The surface at issue on this target, a DUF86 domain-containing protein, is made mostly of helices, with a few loop residues alongside. It presents a mixture of charged, polar and nonpolar side chains to the binder, a 64-residue minibinder that meets it with two helices.

The target's sequence is: MSHDVLSEQQRYLAQLLEAIQRCAWFLQQSRNKITWPIDGEWLAEHKKDVDYFETLAAINERFAKLQDSIASTMRHSALLAGESTDSFLKVLALFEKQGVINATSDWQRCRAIRNIAAHDYSTDYEQIAEHFNLLNELADILLVTSQRLMAWNAEQLSIYPASPDFSAEFDSLFL

The starting binder's sequence is: MTLEEIEKILEKILEELYEILNELDEYEYRQGGNDELTESLMEVVERLIYEVDRMLRRVRRAEQ

In silico complex, binder last:
Amino acid sequence: MSHDVLSEQQRYLAQLLEAIQRCAWFLQQSRNKITWPIDGEWLAEHKKDVDYFETLAAINERFAKLQDSIASTMRHSALLAGESTDSFLKVLALFEKQGVINATSDWQRCRAIRNIAAHDYSTDYEQIAEHFNLLNELADILLVTSQRLMAWNAEQLSIYPASPDFSAEFDSLFL
Amino acid sequence: MTLEEIEKILEKILEELYEILNELDEYEYRQGGNDELTESLMEVVERLIYEVDRMLRRVRRAEQ
């Protein structure tokens, strides 16, 4: 890998780390607007509350964006650490071994729920409530993974977010 | 069938679905993420994982 390509990879990883901090913080702000758990009967009674449903949509979008950002970050972190990246399963196994994720099955649960939310809704408010309650529970997995991945990159690669703009906000999620 | 037996069946199904999803991920990763058939299969498998996981959570709550 040429010197110019290596520097580019390091800068991109720093940008991904910054994106993680920003996305994680905004995800939590959206979650804080909702009283958990959501009751399906209550949701049906408030089915025309535009702001409430916009908040739910934001939570889903930010959850998916955060998981994608973590995946890209894990891939690039593994590359720069000299590990195999020809299989994402190997990347997941690496970070499970490193304690960044607790279990690969947790990762797959997060993936499955976020991909369903975009197109399977009807007016079954019990199912909608159950879906977002589970998404909210799994969001904590992504936040903890983000924290551990941030620490791992600092400790193993000496790579930090490209900007400190959201670092204080990100750190405040874990107090 | 007992709740315990149902739980074990659902766990087995879920484990197999995760293995299938991992295999589909490998194919898509090698293809650069542009294989429409693989993406369609992944969506189906993800939906199955979601539904089986949901049933498993219901069964476990009923056992408590």

Every structure and binding outcome here is a computed prediction, and nothing has been measured. Each candidate is made from the best design so far, the incumbent, and compared with it. The first incumbent is the starting binder, which the prediction cannot place on the target with confidence.

Does E46L, on the binder's second helix, match, exceed or fall short of the incumbent's binding? It is predicted to exceed it, and the change is carried forward. With glutamate there are no reliable contacts to describe, whereas leucine settles against the target's R111, A112 and N115. Alanine and the hydrocarbon stem of arginine offer a nonpolar seat, which plausibly suits leucine better than a charged group that is costly to take out of water.

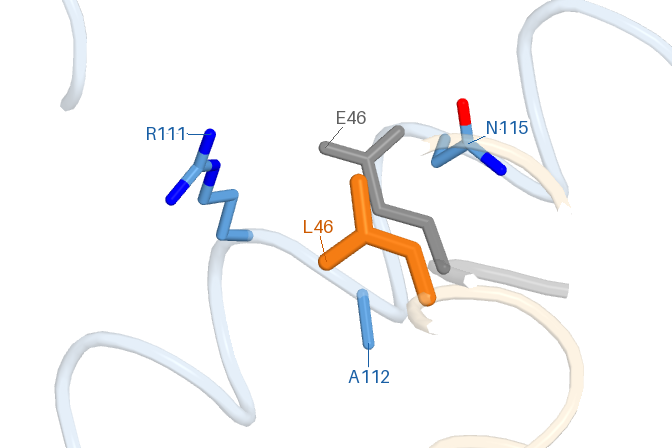
E46L beside the target's R111, A112 and N115, with the old side chain in gray, the new one in orange and target residues in blue. Dashes in these pictures mark polar contacts in a single prediction; the description keeps to bonds found in a majority of the models.

If only improvements are worth keeping, does R54K on the second helix qualify? It does not, as predicted binding is about flat, and R54 stays. Arginine lies against the target's E130 and forms a salt bridge with it. Lysine keeps the contact without the bridge, which suggests that this ion pair contributes little.

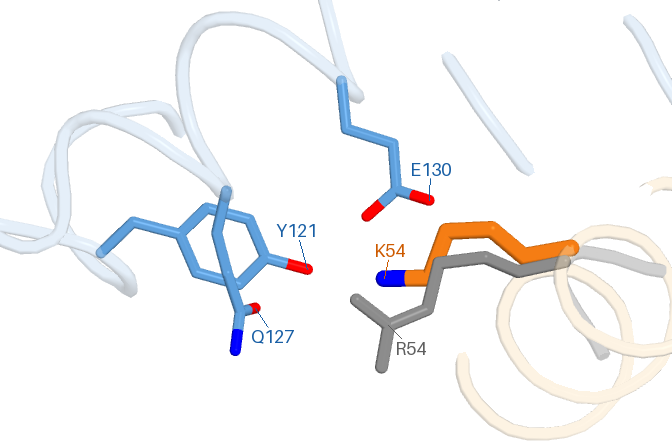
R54K with the target's Y121, Q127 and E130.

How does binding shift, if at all, with R57Y, a turn farther along? It shifts upward in the prediction, and this candidate becomes the incumbent. Arginine rests on the target's L134, while tyrosine reaches N133 and E137. Elsewhere, the binder's E43 gains a hydrogen bond to the target's N115, and its D53 and R58 pick up L134 and E130 respectively, though its R47 leaves I116. The broad ring may help seat the whole helix.

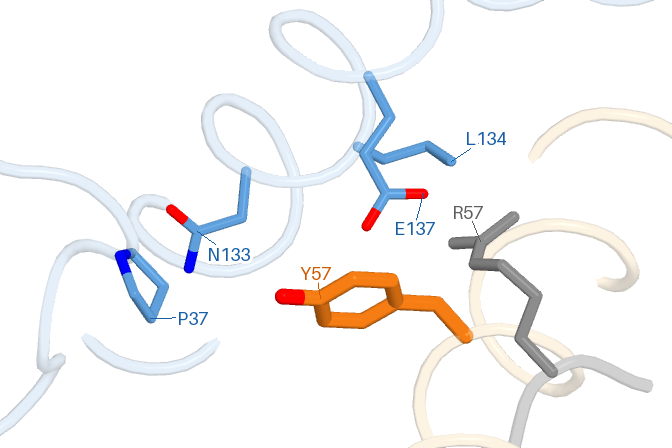
R57Y with the target's P37, N133, L134 and E137.

Is L21V, on the first helix, a stronger binder, a weaker one or no different? It is predicted to be much the same, so L21 stays. Leucine touches the target's Q108 and R111, and the shorter valine reaches only Q108. The binder's M42 takes up contact with R111, perhaps compensating, while its L46 loses N115. A smaller nonpolar residue seems tolerable here.

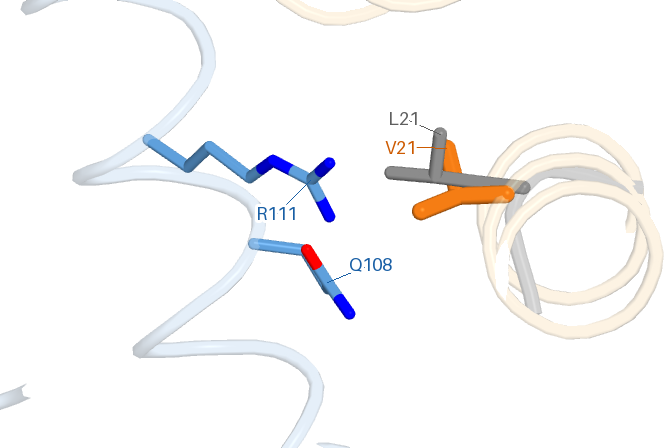
L21V with the target's Q108 and R111.

Would you expect Y57K to destabilise the complex? Yes, it is predicted to be far less stable, and Y57 is kept. Lysine trades the ring's packing on the target's N133 and E137 for a salt bridge to E137. The binder's second helix gains contacts with I116 and L134, but its first helix loses contacts with R109, L89 and the backbone of D86. The binder seems to shift as a whole, and one new ion pair does not make up for it.

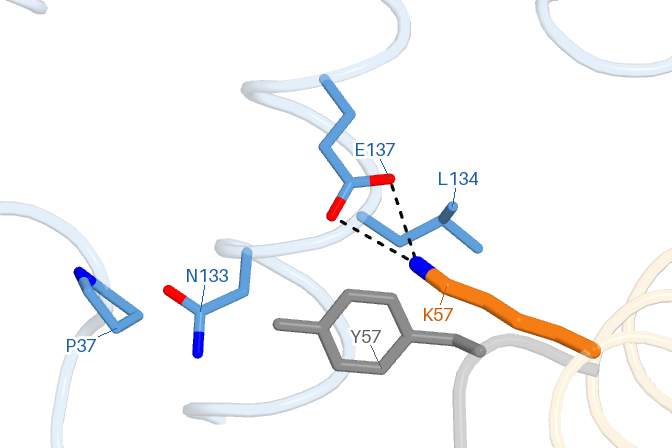
Y57K with the target's P37, N133, L134 and E137.

If we make L46F, do we lose affinity? Yes, predicted affinity falls, and leucine stays. Phenylalanine touches the same target residues, R111, A112 and N115. Around it, the binder's R47 regains I116, but L21 loses R111, E43 loses its hydrogen bond to N115, and R54 comes away from E130. In this incumbent, the larger ring may nudge its neighbours out of position.

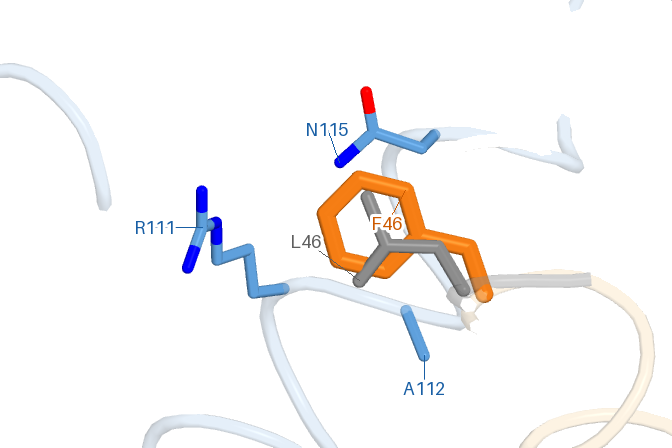
L46F with the target's R111, A112 and N115.

Does L46V retain, exceed or fall short of the incumbent's binding? It falls short in the prediction and is set aside. Valine keeps the target's A112 and N115 but misses R111, and the binder's E43 and R54 again lose their links to N115 and E130. Valine is probably too short to fill the seat, and its branching close to the backbone also suits a helix less well.

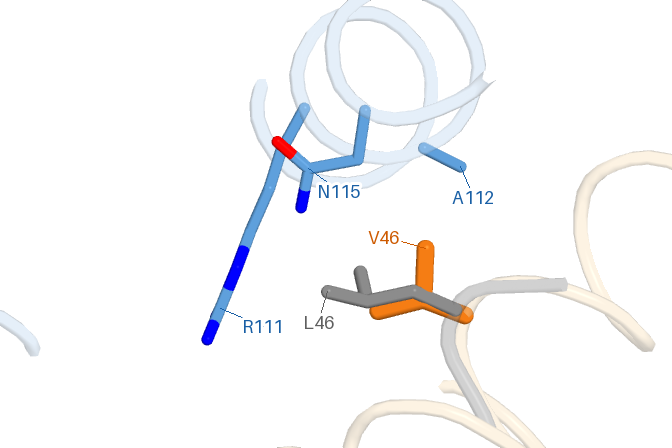
L46V with the target's R111, A112 and N115.

Does D53M, on the second helix, earn a place by improving binding? It does, since predicted binding goes up, and it joins the incumbent. Aspartate touches the target's L134 and forms a salt bridge with R109. Methionine gives up the bridge, still lies along R109 and reaches I113. The binder's Y57 moves from E137 onto L134, while its Y50 loses a hydrogen bond to H131 and its R54 loses contact with E130. Covering nonpolar surface with a flexible, greasy side chain appears to outweigh these losses.

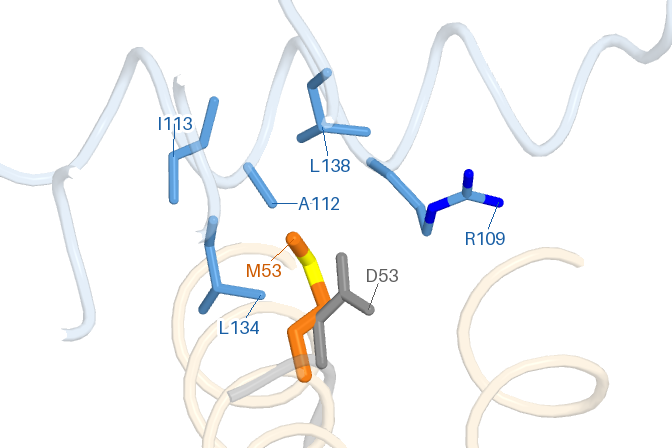
D53M with the target's R109, A112, I113, L134 and L138.

Which way, if any, does binding move with Y18I on the first helix? It is predicted to move up, and the change is adopted. Tyrosine touches the target's S105, Q108 and R109, and isoleucine only the first two. However, the binder's D25 gains a hydrogen bond to Q108. The more compact side chain may let this helix settle into a better position.

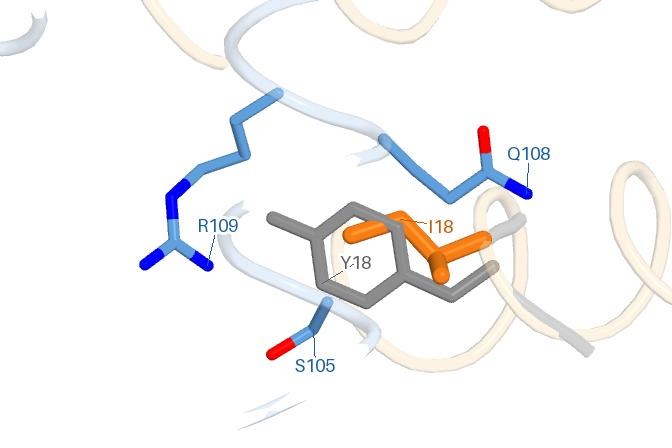
Y18I with the target's S105, Q108 and R109.

With M53 and I18 now in place, is L46F stronger, weaker or unchanged? Predicted binding is about unchanged, so L46 remains. The ring again covers the target's R111, A112 and N115, as leucine does. The binder's L21 loses R111 and its M53 loses I113, but Y50 regains a hydrogen bond to H131, and this time E43 keeps its bond to N115. The cost of a change evidently can depend on the design around it.

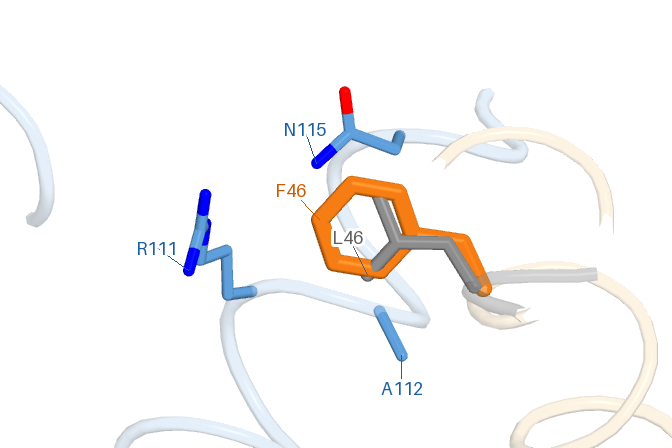
L46F with the target's R111, A112 and N115.

Is Y50F, on the second helix, likely to destabilise the complex? No, predicted stability stays about the same, and the incumbent keeps Y50. Both rings lie on the target's I113 and I116, and phenylalanine also touches H131. Since the two differ only by a hydroxyl, the ring's cover of these isoleucines is probably what counts.

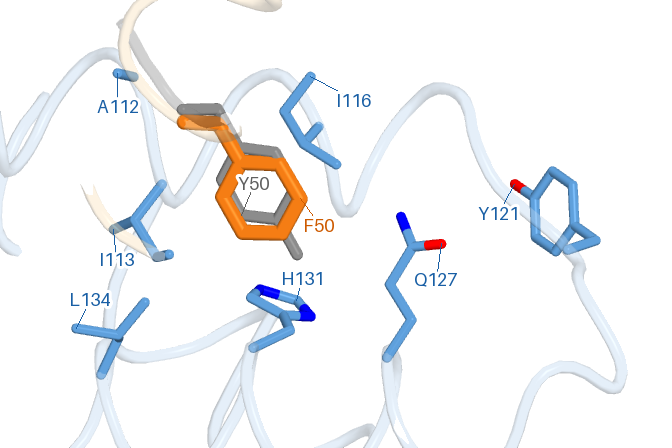
Y50F with the target's A112, I113, I116, Y121, Q127, H131 and L134.

Does L21Q cost us affinity? Yes, predicted affinity falls sharply, and the candidate is dropped. Glutamine touches the target's Q108 and hydrogen bonds to it, but loses R111. The binder's D25 loses its own bond to Q108 and its M53 leaves I113, although Y50 gains a bond to H131. Valine also misses R111 without penalty, so the likelier problem is a polar amide in a place suited to hydrocarbon.

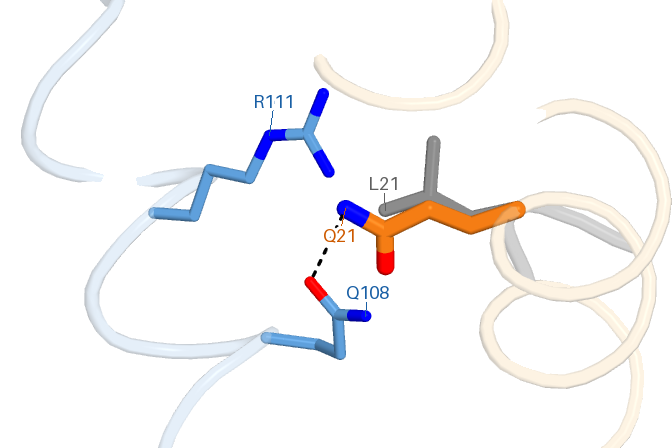
L21Q with the target's Q108 and R111.

Does M53K equal, beat or trail the incumbent? It is predicted to trail far behind, so methionine stays. Lysine still lies along the target's R109 but loses I113, and it brings a positive charge close to that arginine. The binder's I18 gains contact with R109, to little avail. Repulsion and lost nonpolar packing probably both contribute.

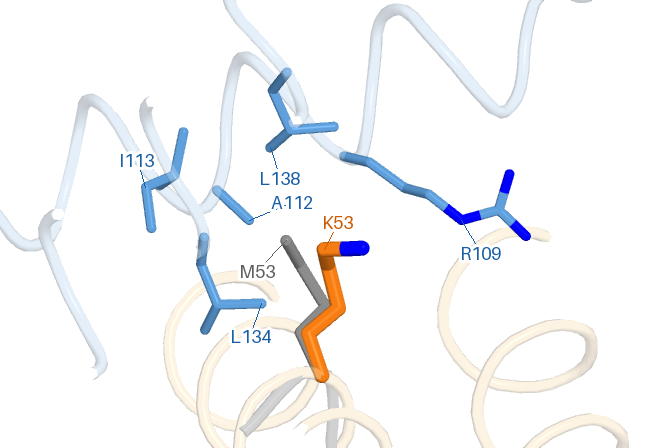
M53K with the target's R109, A112, I113, L134 and L138.

On a budget that allows only gains, does R47Q qualify? No, predicted binding is essentially level, and R47 remains. At this second-helix position, arginine and glutamine alike only graze the target's I116. With so little contact, removing the charge would be expected to matter little.

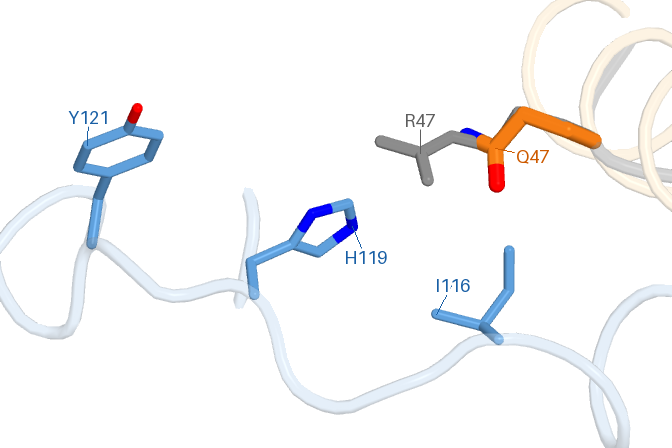
R47Q with the target's I116, H119 and Y121.

Does binding shift with Y29F, on the first helix? It barely shifts in the prediction, and Y29 is kept. Tyrosine lies on the target's loop residues D86 and S87 and hydrogen bonds to the backbone of D86. Phenylalanine keeps the packing without the bond, so the hydroxyl appears dispensable.

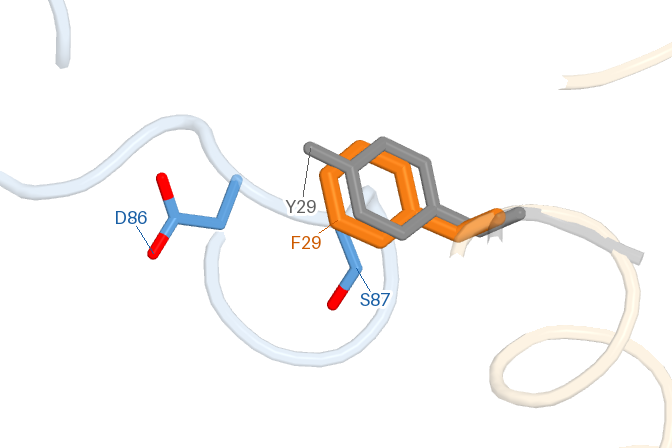
Y29F with the target's D86 and S87.

Does L21P belong among the stronger, the weaker or the unchanged binders? It is predicted to be weaker and is not kept. Like valine, proline touches the target's Q108 and leaves R111 to the binder's M42, but here D25 also loses its hydrogen bond to Q108. Proline cannot donate the backbone hydrogen bond that a helix needs, so local distortion is a plausible cause.

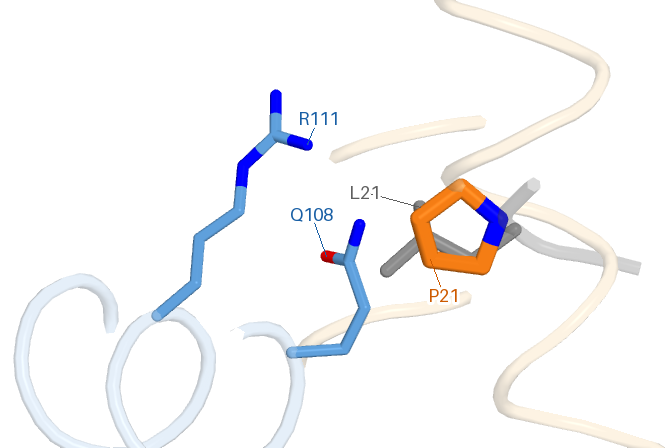
L21P with the target's Q108 and R111.

Would you expect L14E and Y27E together, both on the first helix, to destabilise the complex? No, it is predicted to be stabilised, and both changes are carried forward. L14 only brushes the target's R109, whereas E14 lies against it and forms a salt bridge, and the binder's I18 now touches R109 too. Position 27 has no steady target contact before or after. The bridge is an appealing explanation, but neither change is tried alone, so neither can claim the credit.

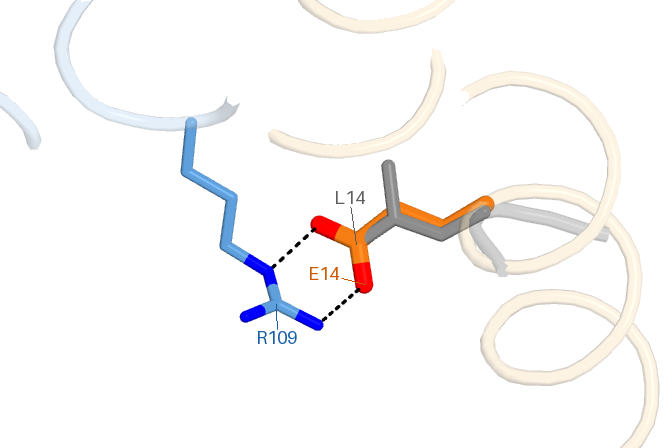
L14E with the target's R109.

If we combine Y29D with Y57R, do we lose affinity? No, predicted affinity is roughly kept, and the incumbent stands. Aspartate leaves the target's D86 and S87 and hydrogen bonds to the backbone of F88. Y57 by now lies on the target's E130, N133 and L134, with a hydrogen bond to N133. Arginine keeps L134 and gains packing and a salt bridge with E137, while the binder's R58 loses its packing on E130. The two changes may offset each other, but the result cautions against blaming lysine's earlier loss at 57 on charge alone.

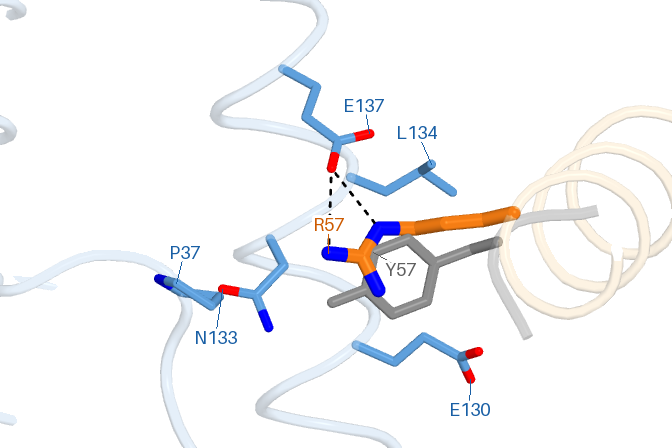
Y57R with the target's P37, E130, N133, L134 and E137.

Does the pair I18R and E43Q retain, exceed or fall short of the incumbent's binding? It is predicted to fall short, and neither change is kept. Arginine holds on to the target's S105 and Q108, but replaces packing on R109 with a nearby like charge, and the binder's D25 loses its bond to Q108. Q43 hydrogen bonds to the target's N115 just as E43 does. Repulsion at position 18 is the natural suspect, though the pairing leaves that unproven.

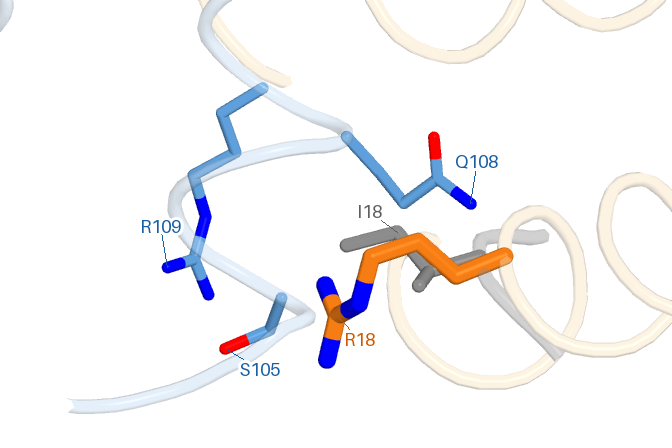
I18R with the target's S105, Q108 and R109.

The best design overall carries L14E, Y18I, Y27E, E46L, D53M and R57Y. It is predicted to bind far better than the starting binder, with a confidently modelled interface.

Its sequence is: MTLEEIEKILEKIEEELIEILNELDEEEYRQGGNDELTESLMEVVLRLIYEVMRMLYRVRRAEQ

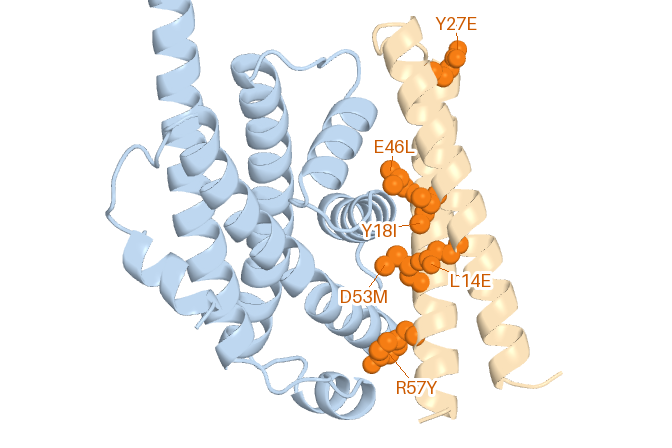
The whole final complex, with the target in pale blue, the binder in pale orange and the side chains that differ from the start as orange spheres.

On the binder's second helix, the predictions favor a nonpolar stripe over the target's A112, I113 and I116 and the stems of R109 and R111. That means leucine at 46, supported by I49, an aromatic ring at 50 and methionine at 53. Beyond it they favor tyrosine at 57, over the target's N133 and L134, although arginine holds level there when paired with Y29D.

On the first helix, they favor compact nonpolar residues against the target's Q108, with isoleucine at 18 and leucine or valine at 21. Polar partners surround them: the binder's D25 bonds to Q108 and R111, and its E14, adopted together with E27, pairs with R109. The binder's positions 47 and 54 and the hydroxyls at 29 and 50 appear forgiving.

The predictions disfavor lysine at 53 or 57, glutamine or proline at 21, valine or a return to glutamate at 46, and probably any added positive charge beside the target's R109. Phenylalanine at 46 is at best neutral. Above all, they discourage giving up well-fitted nonpolar packing for a single hydrogen bond or salt bridge.